# Tuning an antibody Fv against a HicB family antitoxin

The target is a type II toxin-antitoxin system HicB family antitoxin from Longimicrobium sp., possibly a single domain of it.

Target sequence: MIYRDYTASYEFDADDGVLHGRVEGIRDIVTFEAERVEDLEREFQISVDVYLEHCARKGREPNRPGEQRKRAAS

Starting Fv: VH: EVQLVESGGVLVKPGGSLKLSCAASGFNFSYYGMSWVRQTPEKRLEWVATIRRNGENKYYTDDVKGRFTVSRDNARNNLFLQMSHLRSEDTGIYYCSRDLHGGIGGFWGRGTTLTVSS VL: DIQMTQSPTSLSVSVGETVTITCRISENINNRLAWYQQKEGKSPQLLVYAASVLGDGVPSRFSGSGSGTQYSLKINSLQSEDFGNYYCQHYGYRTSTFGGGTKVEIK

In silico complex, binder last:
Amino acid sequence: MIYRDYTASYEFDADDGVLHGRVEGIRDIVTFEAERVEDLEREFQISVDVYLEHCARKGREPNRPGEQRKRAAS
Amino acid sequence: EVQLVESGGVLVKPGGSLKLSCAASGFNFSYYGMSWVRQTPEKRLEWVATIRRNGENKYYTDDVKGRFTVSRDNARNNLFLQMSHLRSEDTGIYYCSRDLHGGIGGFWGRGTTLTVSS
Amino acid sequence: DIQMTQSPTSLSVSVGETVTITCRISENINNRLAWYQQKEGKSPQLLVYAASVLGDGVPSRFSGSGSGTQYSLKINSLQSEDFGNYYCQHYGYRTSTFGGGTKVEIK
């Protein structure tokens, strides 16, 4: 799934009976859940919109995929 | 400014019914899950119910199943808790909270006090 | 059902001391744990979620740690505004459970 340059992955959590999604390639934690596969894209898009709105309201630069640089562990 | 304002808490006799309201403003209400959490006179926090942003997925603590119904009106930015068959154990301050993600109470109202007593 | 044990039930401490509050859970909750602060007469406020992520605007003297079945909230160099009640919460998709609370009061 791709939305506003963000991508996501999801997996089925059998214990909770829910699809658990995560926005990939960023440091900040952005997640979403859906009970049906057909709802995943909508939940993903809303979670990205909420994340970006939050960053804008706080005057913080949102993390963007592909802008992160790998660093050696110290 | 984000605001959550609960109302409707009163003194009610055991077996009675009551509907609590939470008026939301300052944010896109339809984008957030919402929860009811109560605080007992002993200061314990107890999760009561959660309703997802779509208004269809609802979850309750076992103690209130069959007695309480959570609902929301996304057009009017309101969250509700319909309660019936009230017991003395339901006494407390009822908070509405806006979920951060997955049921985390990211923002809380000021609460409304329910007393269930003979 | 998930059982949560929060300890200690209360602490008497002085400003400047370091405080650790522990939450033990009956099963692995995969870091789905939050911490809240409630000052007298106020509603709860989020401090930490995902076991270790500070909420917005939370002072850096607060930190969360742990994994699996045991988690801790640490307050380094406690300030006068930090007295109050603290609660852990396990948050699942379908259920949520709070710990019994810890009262942190002035010695």

Binder residues carry the prefix H: (heavy chain) or L: (light chain), and target residues have none. Numbering is sequential along each chain and follows no antibody scheme. All structures and binding changes are computational predictions, unconfirmed by measurement.

The site has two parts. Strands and loops present an acidic patch of Asp13, Asp15, Asp16, Glu33 and Glu35, while a helix displays hydrophobic Ile46 and Val50 between Glu43 and His54. At the start, H:Tyr31 and H:Tyr32 lie against the helix, H:Arg53 pairs with Glu43, and L:Asp56 hydrogen-bonds to His54. H:Asn57, H:Tyr59, L:Tyr93 and L:Arg94 converge on Glu35.

Each round makes one or more swaps in the incumbent, the best design so far.

## Round 1: L:Asn30 to Arg

The predicted consequence of L:Asn30 to Arg is strengthened binding. In CDR-L1, the asparagine makes no lasting contact with the target. Arginine, longer and positively charged, forms salt bridges with Asp13 and Asp15 and rests against Asp15, a natural match for the acidic patch. The swap is carried forward.

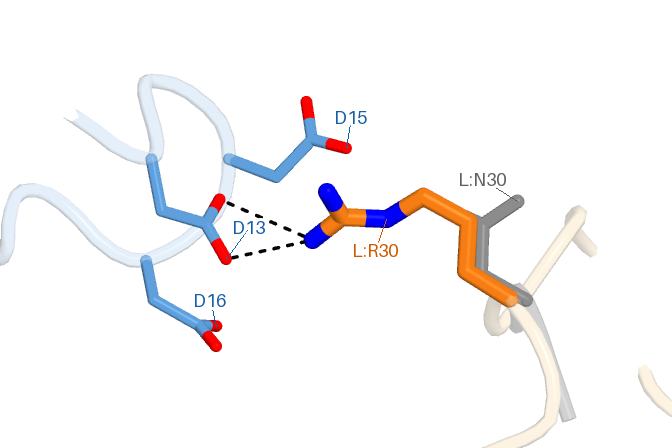
L:Asn30 to Arg, with the old side chain gray, the new one orange, and target Asp13, Asp15 and Asp16 blue. In every panel, a dashed line is a polar contact in that particular model; the description keeps to bonds found in a majority of the models.

## Round 2: L:Gly92 to Arg

There is reason to expect that L:Gly92 to Arg makes binding much weaker. This CDR-L3 glycine only grazes Asp16, and the variant cannot be placed reliably on the target, so its contacts are unknown. Despite the acids nearby, the loop may lack room for arginine. Glycine stays.

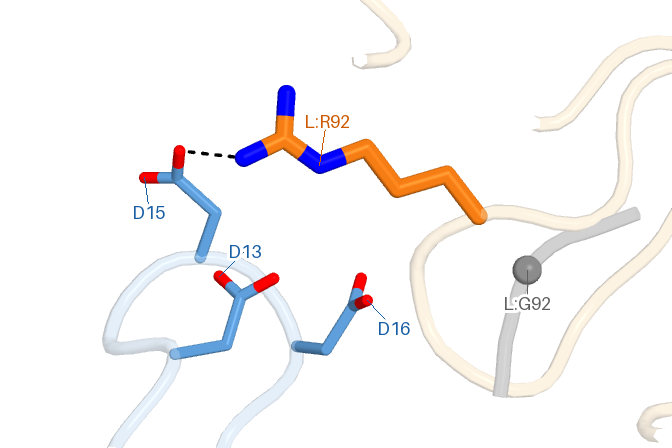
L:Gly92 to Arg, shown with target Asp13, Asp15 and Asp16.

## Round 3: L:Arg30 to Lys, L:Asp56 to Asn, L:Tyr93 to Trp

For predicted binding, combining L:Arg30 to Lys, L:Asp56 to Asn and L:Tyr93 to Trp is highly detrimental. Lysine keeps the salt bridge to Asp15 but not Asp13. In CDR-L2, asparagine still touches His54 but loses the hydrogen bond. In CDR-L3, tryptophan retains the tyrosine's contacts and adds a backbone hydrogen bond to Asp16. The lost polar contacts may outweigh that addition, though no single swap can be blamed. All three are dropped.

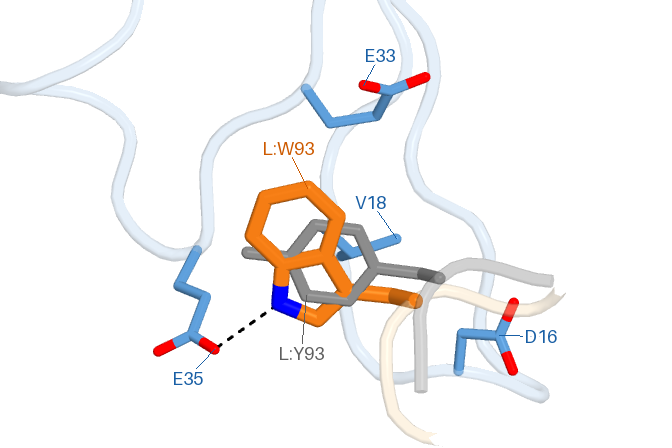
L:Tyr93 to Trp, with target Asp16, Val18, Glu33 and Glu35.

## Round 4: H:Tyr31 to Leu

Relative to the incumbent, H:Tyr31 to Leu makes the modelled interaction weaker. The CDR-H1 tyrosine covers both Ile46 and Val50, a helical turn apart, whereas leucine reaches only Val50. L:Tyr93 gains a backbone hydrogen bond to Asp16, but the breadth of a ring seems to matter more. The incumbent stands.

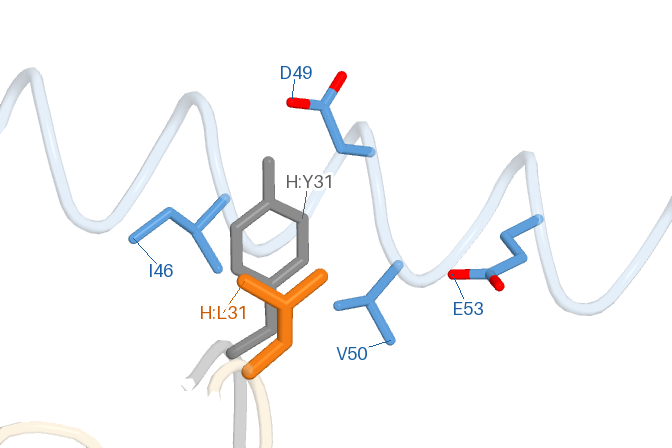
H:Tyr31 to Leu, with target Ile46, Asp49, Val50 and Glu53.

## Round 5: H:Tyr32 to Phe

The computed verdict on H:Tyr32 to Phe is essentially no change in binding. Either ring at this CDR-H1 position sits against Val50, which suggests that the hydroxyl adds little in this design. The incumbent keeps its tyrosine.

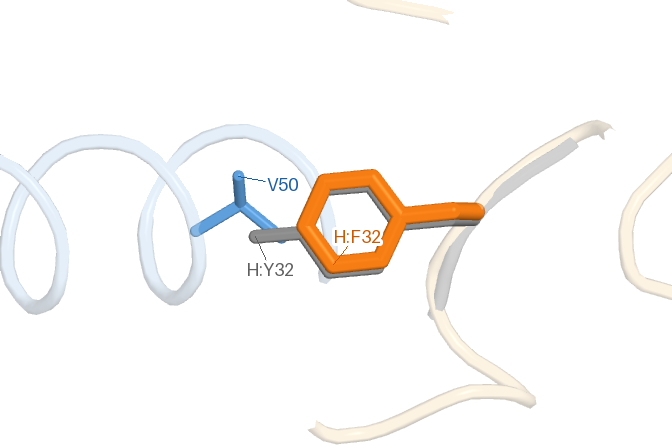
H:Tyr32 to Phe, with target Val50.

## Round 6: H:Gly26 to Leu, H:Tyr32 to Leu, H:Asn57 to Arg

Between the incumbent and a variant with H:Gly26 to Leu, H:Tyr32 to Leu and H:Asn57 to Arg, the better predicted binder is the incumbent. H:Leu26 loses the glycine's backbone hydrogen bond to target Arg57, while H:Leu32 still meets Val50. In CDR-H2, H:Arg57 replaces a hydrogen bond to Glu35 with a salt bridge and packing, but approaches the like charge of Arg36.

Elsewhere, H:Phe27 gains contact with target Arg57 and H:Asn28 bonds to Glu53. However, H:Arg53 nears Arg42, L:Arg30 stops resting on Asp15, and L:Arg32 loses its bridge to Asp16. Repulsion and lost contacts may both contribute. None of the swaps is kept.

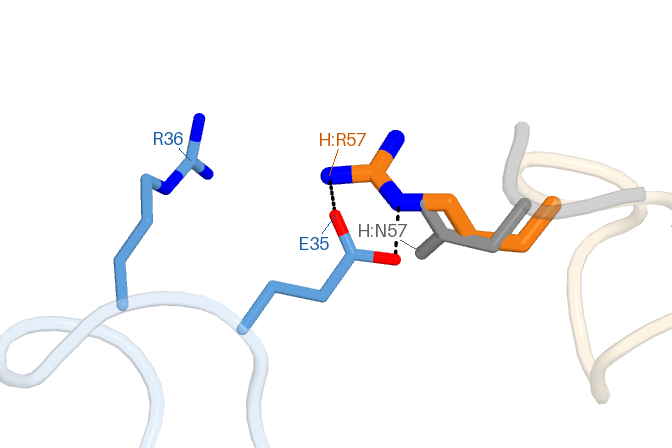
H:Asn57 to Arg, with target Glu35 and Arg36.

## Round 7: H:Tyr31 to His, H:Leu100 to Tyr, H:His101 to Phe

Together, H:Tyr31 to His, H:Leu100 to Tyr and H:His101 to Phe result in stronger predicted binding. The ring of H:His31 still spans Ile46 and Val50. In CDR-H3, H:Tyr100 has no stable contact, like the leucine before it. H:Phe101 trades a hydrogen bond to Thr31 for packing against Ser47 and Val50. Covering more of the helix with nonpolar surface is a plausible benefit, but the swaps are not tested separately. All three are carried forward.

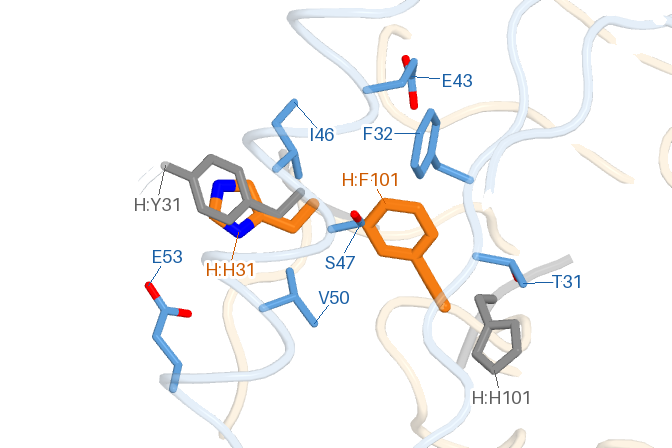
H:His101 to Phe and H:Tyr31 to His, with target residues including Thr31, Ile46, Ser47 and Val50.

## Round 8: L:Val53 to Leu

L:Val53 to Leu can be expected to weaken binding. The CDR-L2 valine hardly reaches Ile29, whereas leucine settles against it. Added hydrophobic contact usually helps, so the contacts do not explain this result. Valine stays.

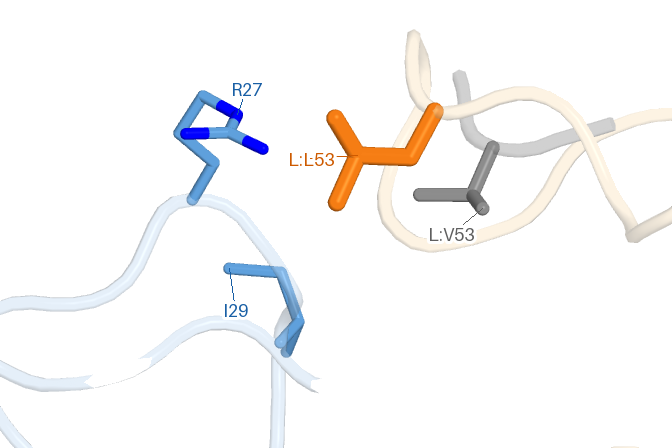
L:Val53 to Leu, with target Arg27 and Ile29.

## Round 9: H:Arg53 to Gln

As far as modelled binding goes, H:Arg53 to Gln is severely detrimental. This CDR-H2 arginine both forms a salt bridge with Glu43 and leans on Ile46. Glutamine, shorter and uncharged, only brushes them, which suggests that the position needs charge and reach. Arginine is retained.

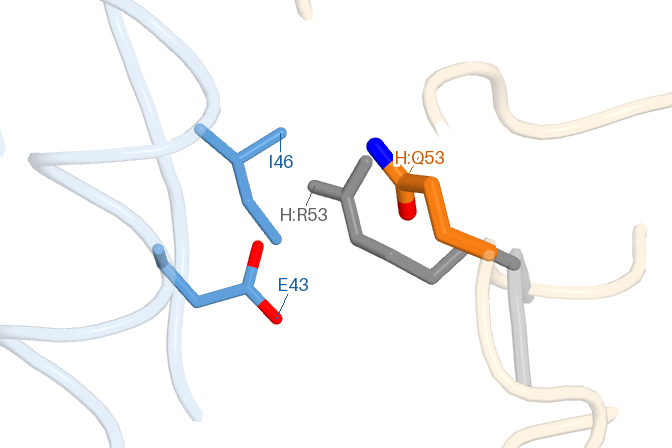
H:Arg53 to Gln, with target Glu43 and Ile46.

## Round 10: L:Gly92 to Thr

Compared with the incumbent, L:Gly92 to Thr gives a weaker predicted interaction. Threonine skims Asp16 just as glycine does, so contacts offer no explanation. Since arginine also fares poorly here, the loop may depend on glycine's small size or backbone freedom. The swap is discarded.

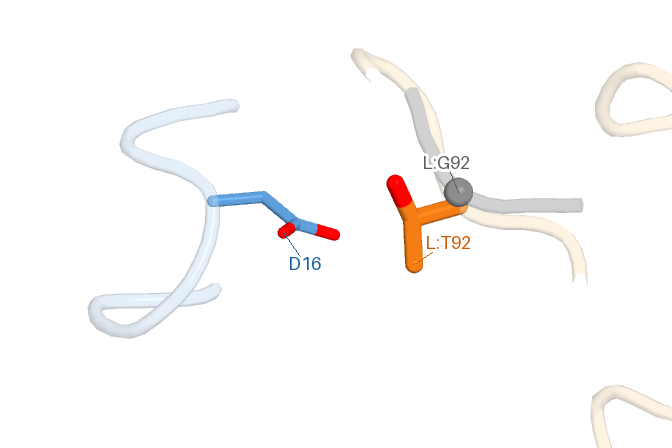
L:Gly92 to Thr, with target Asp16.

## Round 11: H:Asn57 to Leu, H:Gly102 to Ala, L:Arg94 to Lys

The binding prediction for H:Asn57 to Leu, H:Gly102 to Ala and L:Arg94 to Lys is a loss. H:Leu57 rests on Glu35, which the incumbent's asparagine now only grazes, and H:Ala102 remains marginal near Thr31 and Glu33. In CDR-L3, L:Lys94 keeps the Glu35 salt bridge and the hydrogen bond to the Asp16 backbone, but loses the one to Gly17. The contacts of H:Phe101 with Ser47 and, by hydrogen bond, L:Tyr93 with Glu35 also go. Arginine's broader head may span this site better, though the swaps cannot be disentangled. The incumbent stands.

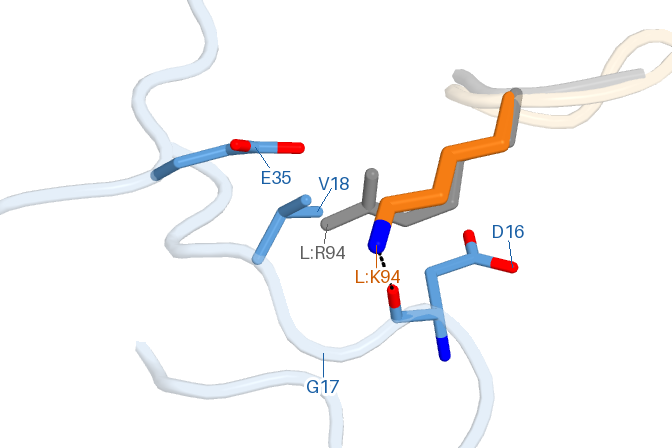
L:Arg94 to Lys, with target Asp16, Gly17, Val18 and Glu35.

## Round 12: H:Asn57 to Lys, H:Gly103 to Tyr, L:Arg30 to Tyr

Set against a variant with H:Asn57 to Lys, H:Gly103 to Tyr and L:Arg30 to Tyr, the incumbent is by far the better predicted binder. The Fv shifts, and H:Lys57 meets Val18 and the Asp16 backbone instead of Glu35. Neither new tyrosine finds a steady partner, although the incumbent's H:Gly103 has none either and its L:Arg30 now only brushes Asp13.

H:Arg52 gains a bridge to Glu33, and H:Phe101 exchanges Ser47 for His54. Meanwhile Glu35 loses its bond to H:Tyr59 and faces the like charge of H:Glu56, and L:Arg32 loses its bridge to Asp13. The shifted pose probably suits the acidic patch less well. All three swaps are dropped.

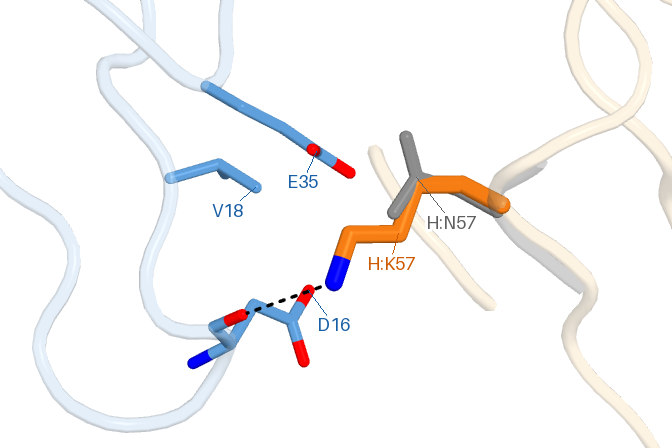
H:Asn57 to Lys, with target Asp16, Val18 and Glu35 and the old binder laid onto the new pose.

## Round 13: L:Arg30 to Asn

The computed consequence of returning L:Arg30 to Asn is weakened binding. Locally, only a glancing contact with Asp13 disappears. Farther off, H:Arg52 gains a bridge to Glu33, but L:Tyr93 loses its hydrogen bond to Glu35 and L:Arg94 releases the backbone of Asp16 and Gly17. L:Arg30 may therefore help seat the light chain on the acidic patch, and it stays.

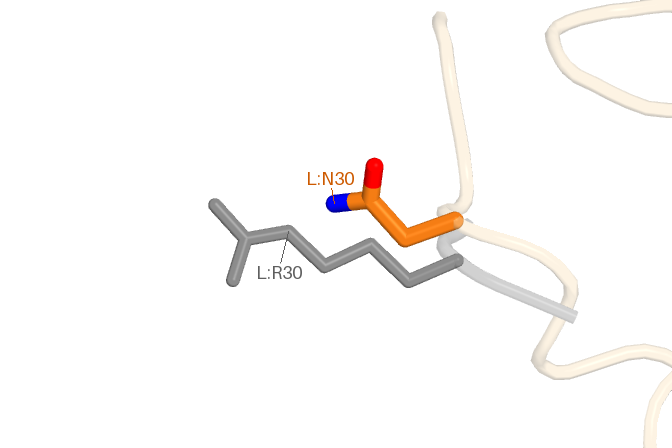
L:Arg30 to Asn, with the old binder laid onto the new pose and no target residue close enough to draw.

## Round 14: H:Asp99 to His

There is reason to expect stronger binding from H:Asp99 to His. Neither residue at this CDR-H3 position holds a contact with the target, so direct contacts cannot explain the gain. Removing a negative charge may ease the approach to an acidic surface, or the loop may settle differently. The swap is carried forward.

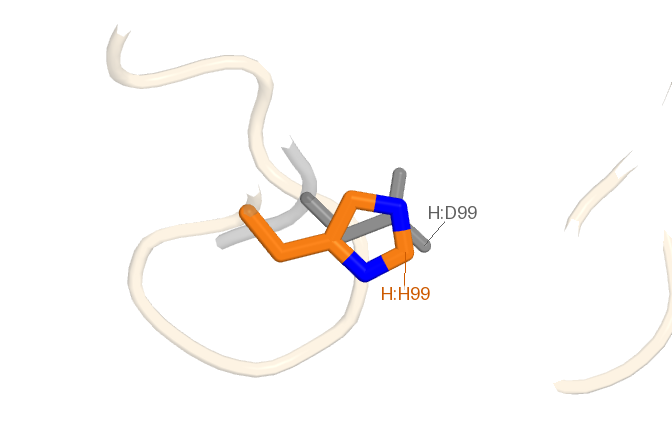
H:Asp99 to His, with no target residue close enough to draw.

## Round 15: H:Tyr100 to His

In terms of predicted binding, H:Tyr100 to His is about neutral. The tyrosine now lies against His54, a contact that histidine gives up. Neighbouring H:Phe101 leaves Ser47 and Val50 for Ile29, His54 and a backbone hydrogen bond with Thr31, while L:Arg30 loses its packing against Asp15. Gains and losses appear to cancel, and tyrosine stays.

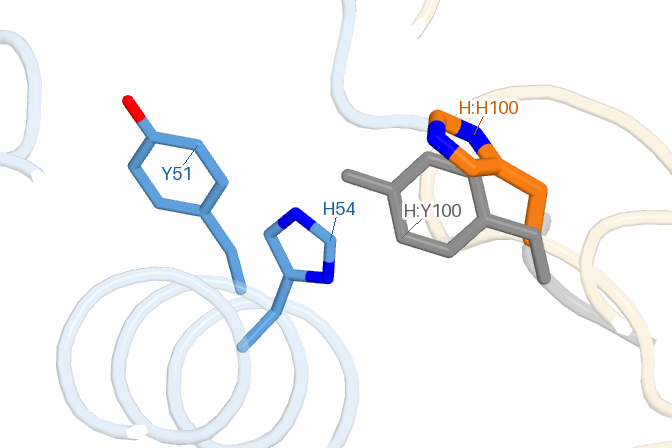
H:Tyr100 to His, with target Tyr51 and His54.

## Round 16: L:Arg30 to Ile

Relative to the incumbent, L:Arg30 to Ile makes the modelled interaction far weaker. In this incumbent the arginine again bridges Asp13 and Asp15, and nonpolar isoleucine engages neither. The Fv shifts, L:Arg32 loses its bridges to Asp13 and Asp16, and H:Val2 leaves target Arg57. New packing against Glu33, His20 and Asp16 apparently cannot replace the charge pairing. Arginine is retained.

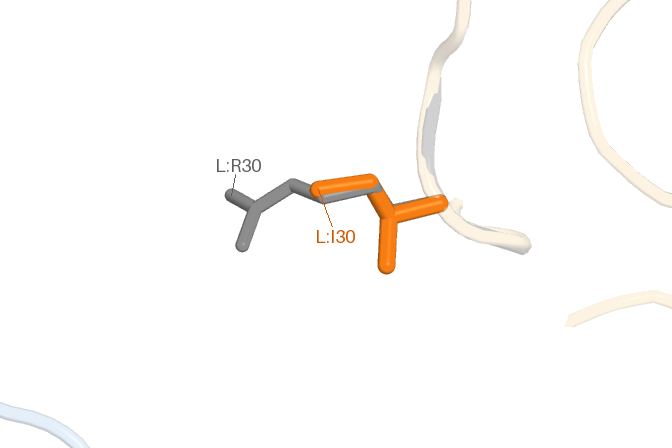
L:Arg30 to Ile, with the old binder laid onto the new pose and no target residue near enough to show.

## Round 17: H:Tyr59 to Trp

The computed verdict on H:Tyr59 to Trp is a loss of binding strength. The CDR-H2 tyrosine hydrogen-bonds to Glu35, whereas tryptophan scarcely meets it, probably because the indole cannot put a donor where the hydroxyl sits. L:Arg30 also loses its packing against Asp15. The swap is discarded.

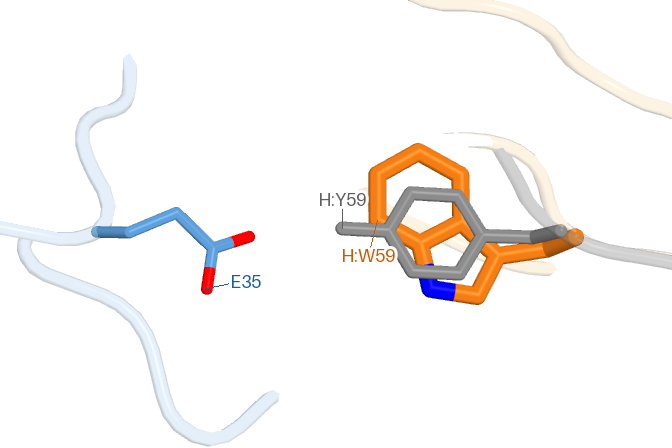
H:Tyr59 to Trp, with target Glu35.

## Round 18: H:Phe27 to Met

Of the incumbent and the H:Phe27 to Met variant, neither is clearly the better predicted binder. The CDR-H1 phenylalanine only skirts target Glu53 and Arg57, and methionine makes no lasting contact, so there seems to be little to lose. The incumbent stands.

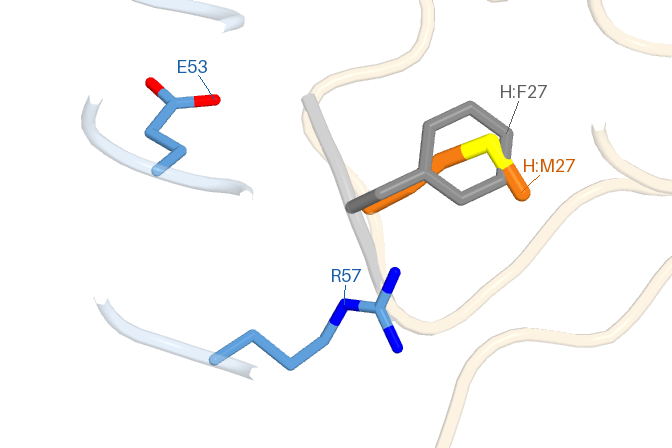
H:Phe27 to Met, with target Glu53 and Arg57.

## The resulting design

The best design is the incumbent from round 14, predicted to bind far better than the start. It carries L:Asn30 to Arg, H:Tyr31 to His, H:Asp99 to His, H:Leu100 to Tyr and H:His101 to Phe.

Final Fv: VH: EVQLVESGGVLVKPGGSLKLSCAASGFNFSHYGMSWVRQTPEKRLEWVATIRRNGENKYYTDDVKGRFTVSRDNARNNLFLQMSHLRSEDTGIYYCSRHYFGGIGGFWGRGTTLTVSS VL: DIQMTQSPTSLSVSVGETVTITCRISENIRNRLAWYQQKEGKSPQLLVYAASVLGDGVPSRFSGSGSGTQYSLKINSLQSEDFGNYYCQHYGYRTSTFGGGTKVEIK

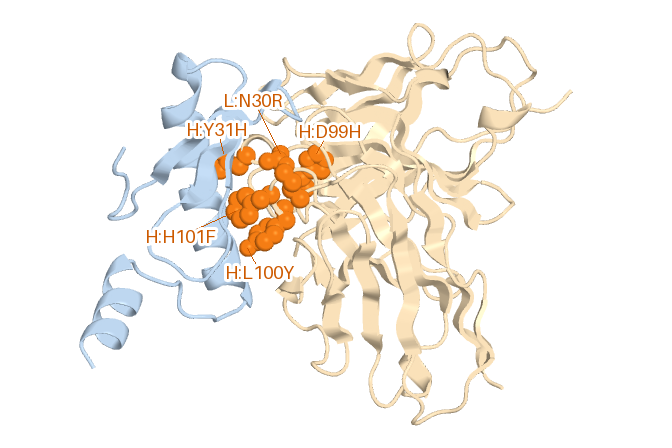
The whole final complex, with the target pale blue, the binder pale orange, and side chains that differ from the start as orange spheres.

## What this target wants from a binder

At the acidic patch, the predictions favor arginines and well-placed hydrogen-bond donors. L:Arg30 and L:Arg32 between them pair with Asp13, Asp15 and Asp16. L:Arg94 links Glu35 to the backbone of Asp16 and Gly17, while L:Tyr93, H:Asn57 and H:Tyr59 also bond to Glu35.

Along the helix, they favor rings flanked by polar anchors. H:His31, H:Tyr32 and H:Phe101 surround Val50, with H:Phe101 also reaching Val30, Ser47 and Tyr51. H:Arg53 holds Glu43 at one end, and L:Asp56 bonds to His54 at the other. Away from direct contact, H:His99 is preferred to aspartate. There is some latitude, since H:Met27, H:Phe32 and H:His100 are each tolerated.

The predictions argue against removing the charge of L:Arg30 or H:Arg53, enlarging L:Gly92, L:Val53 or H:Tyr59, and putting leucine in place of the ring at H:31. They also suggest caution with lysine as a stand-in for arginine and with positive charge near target Arg36, although that evidence comes only from combined swaps.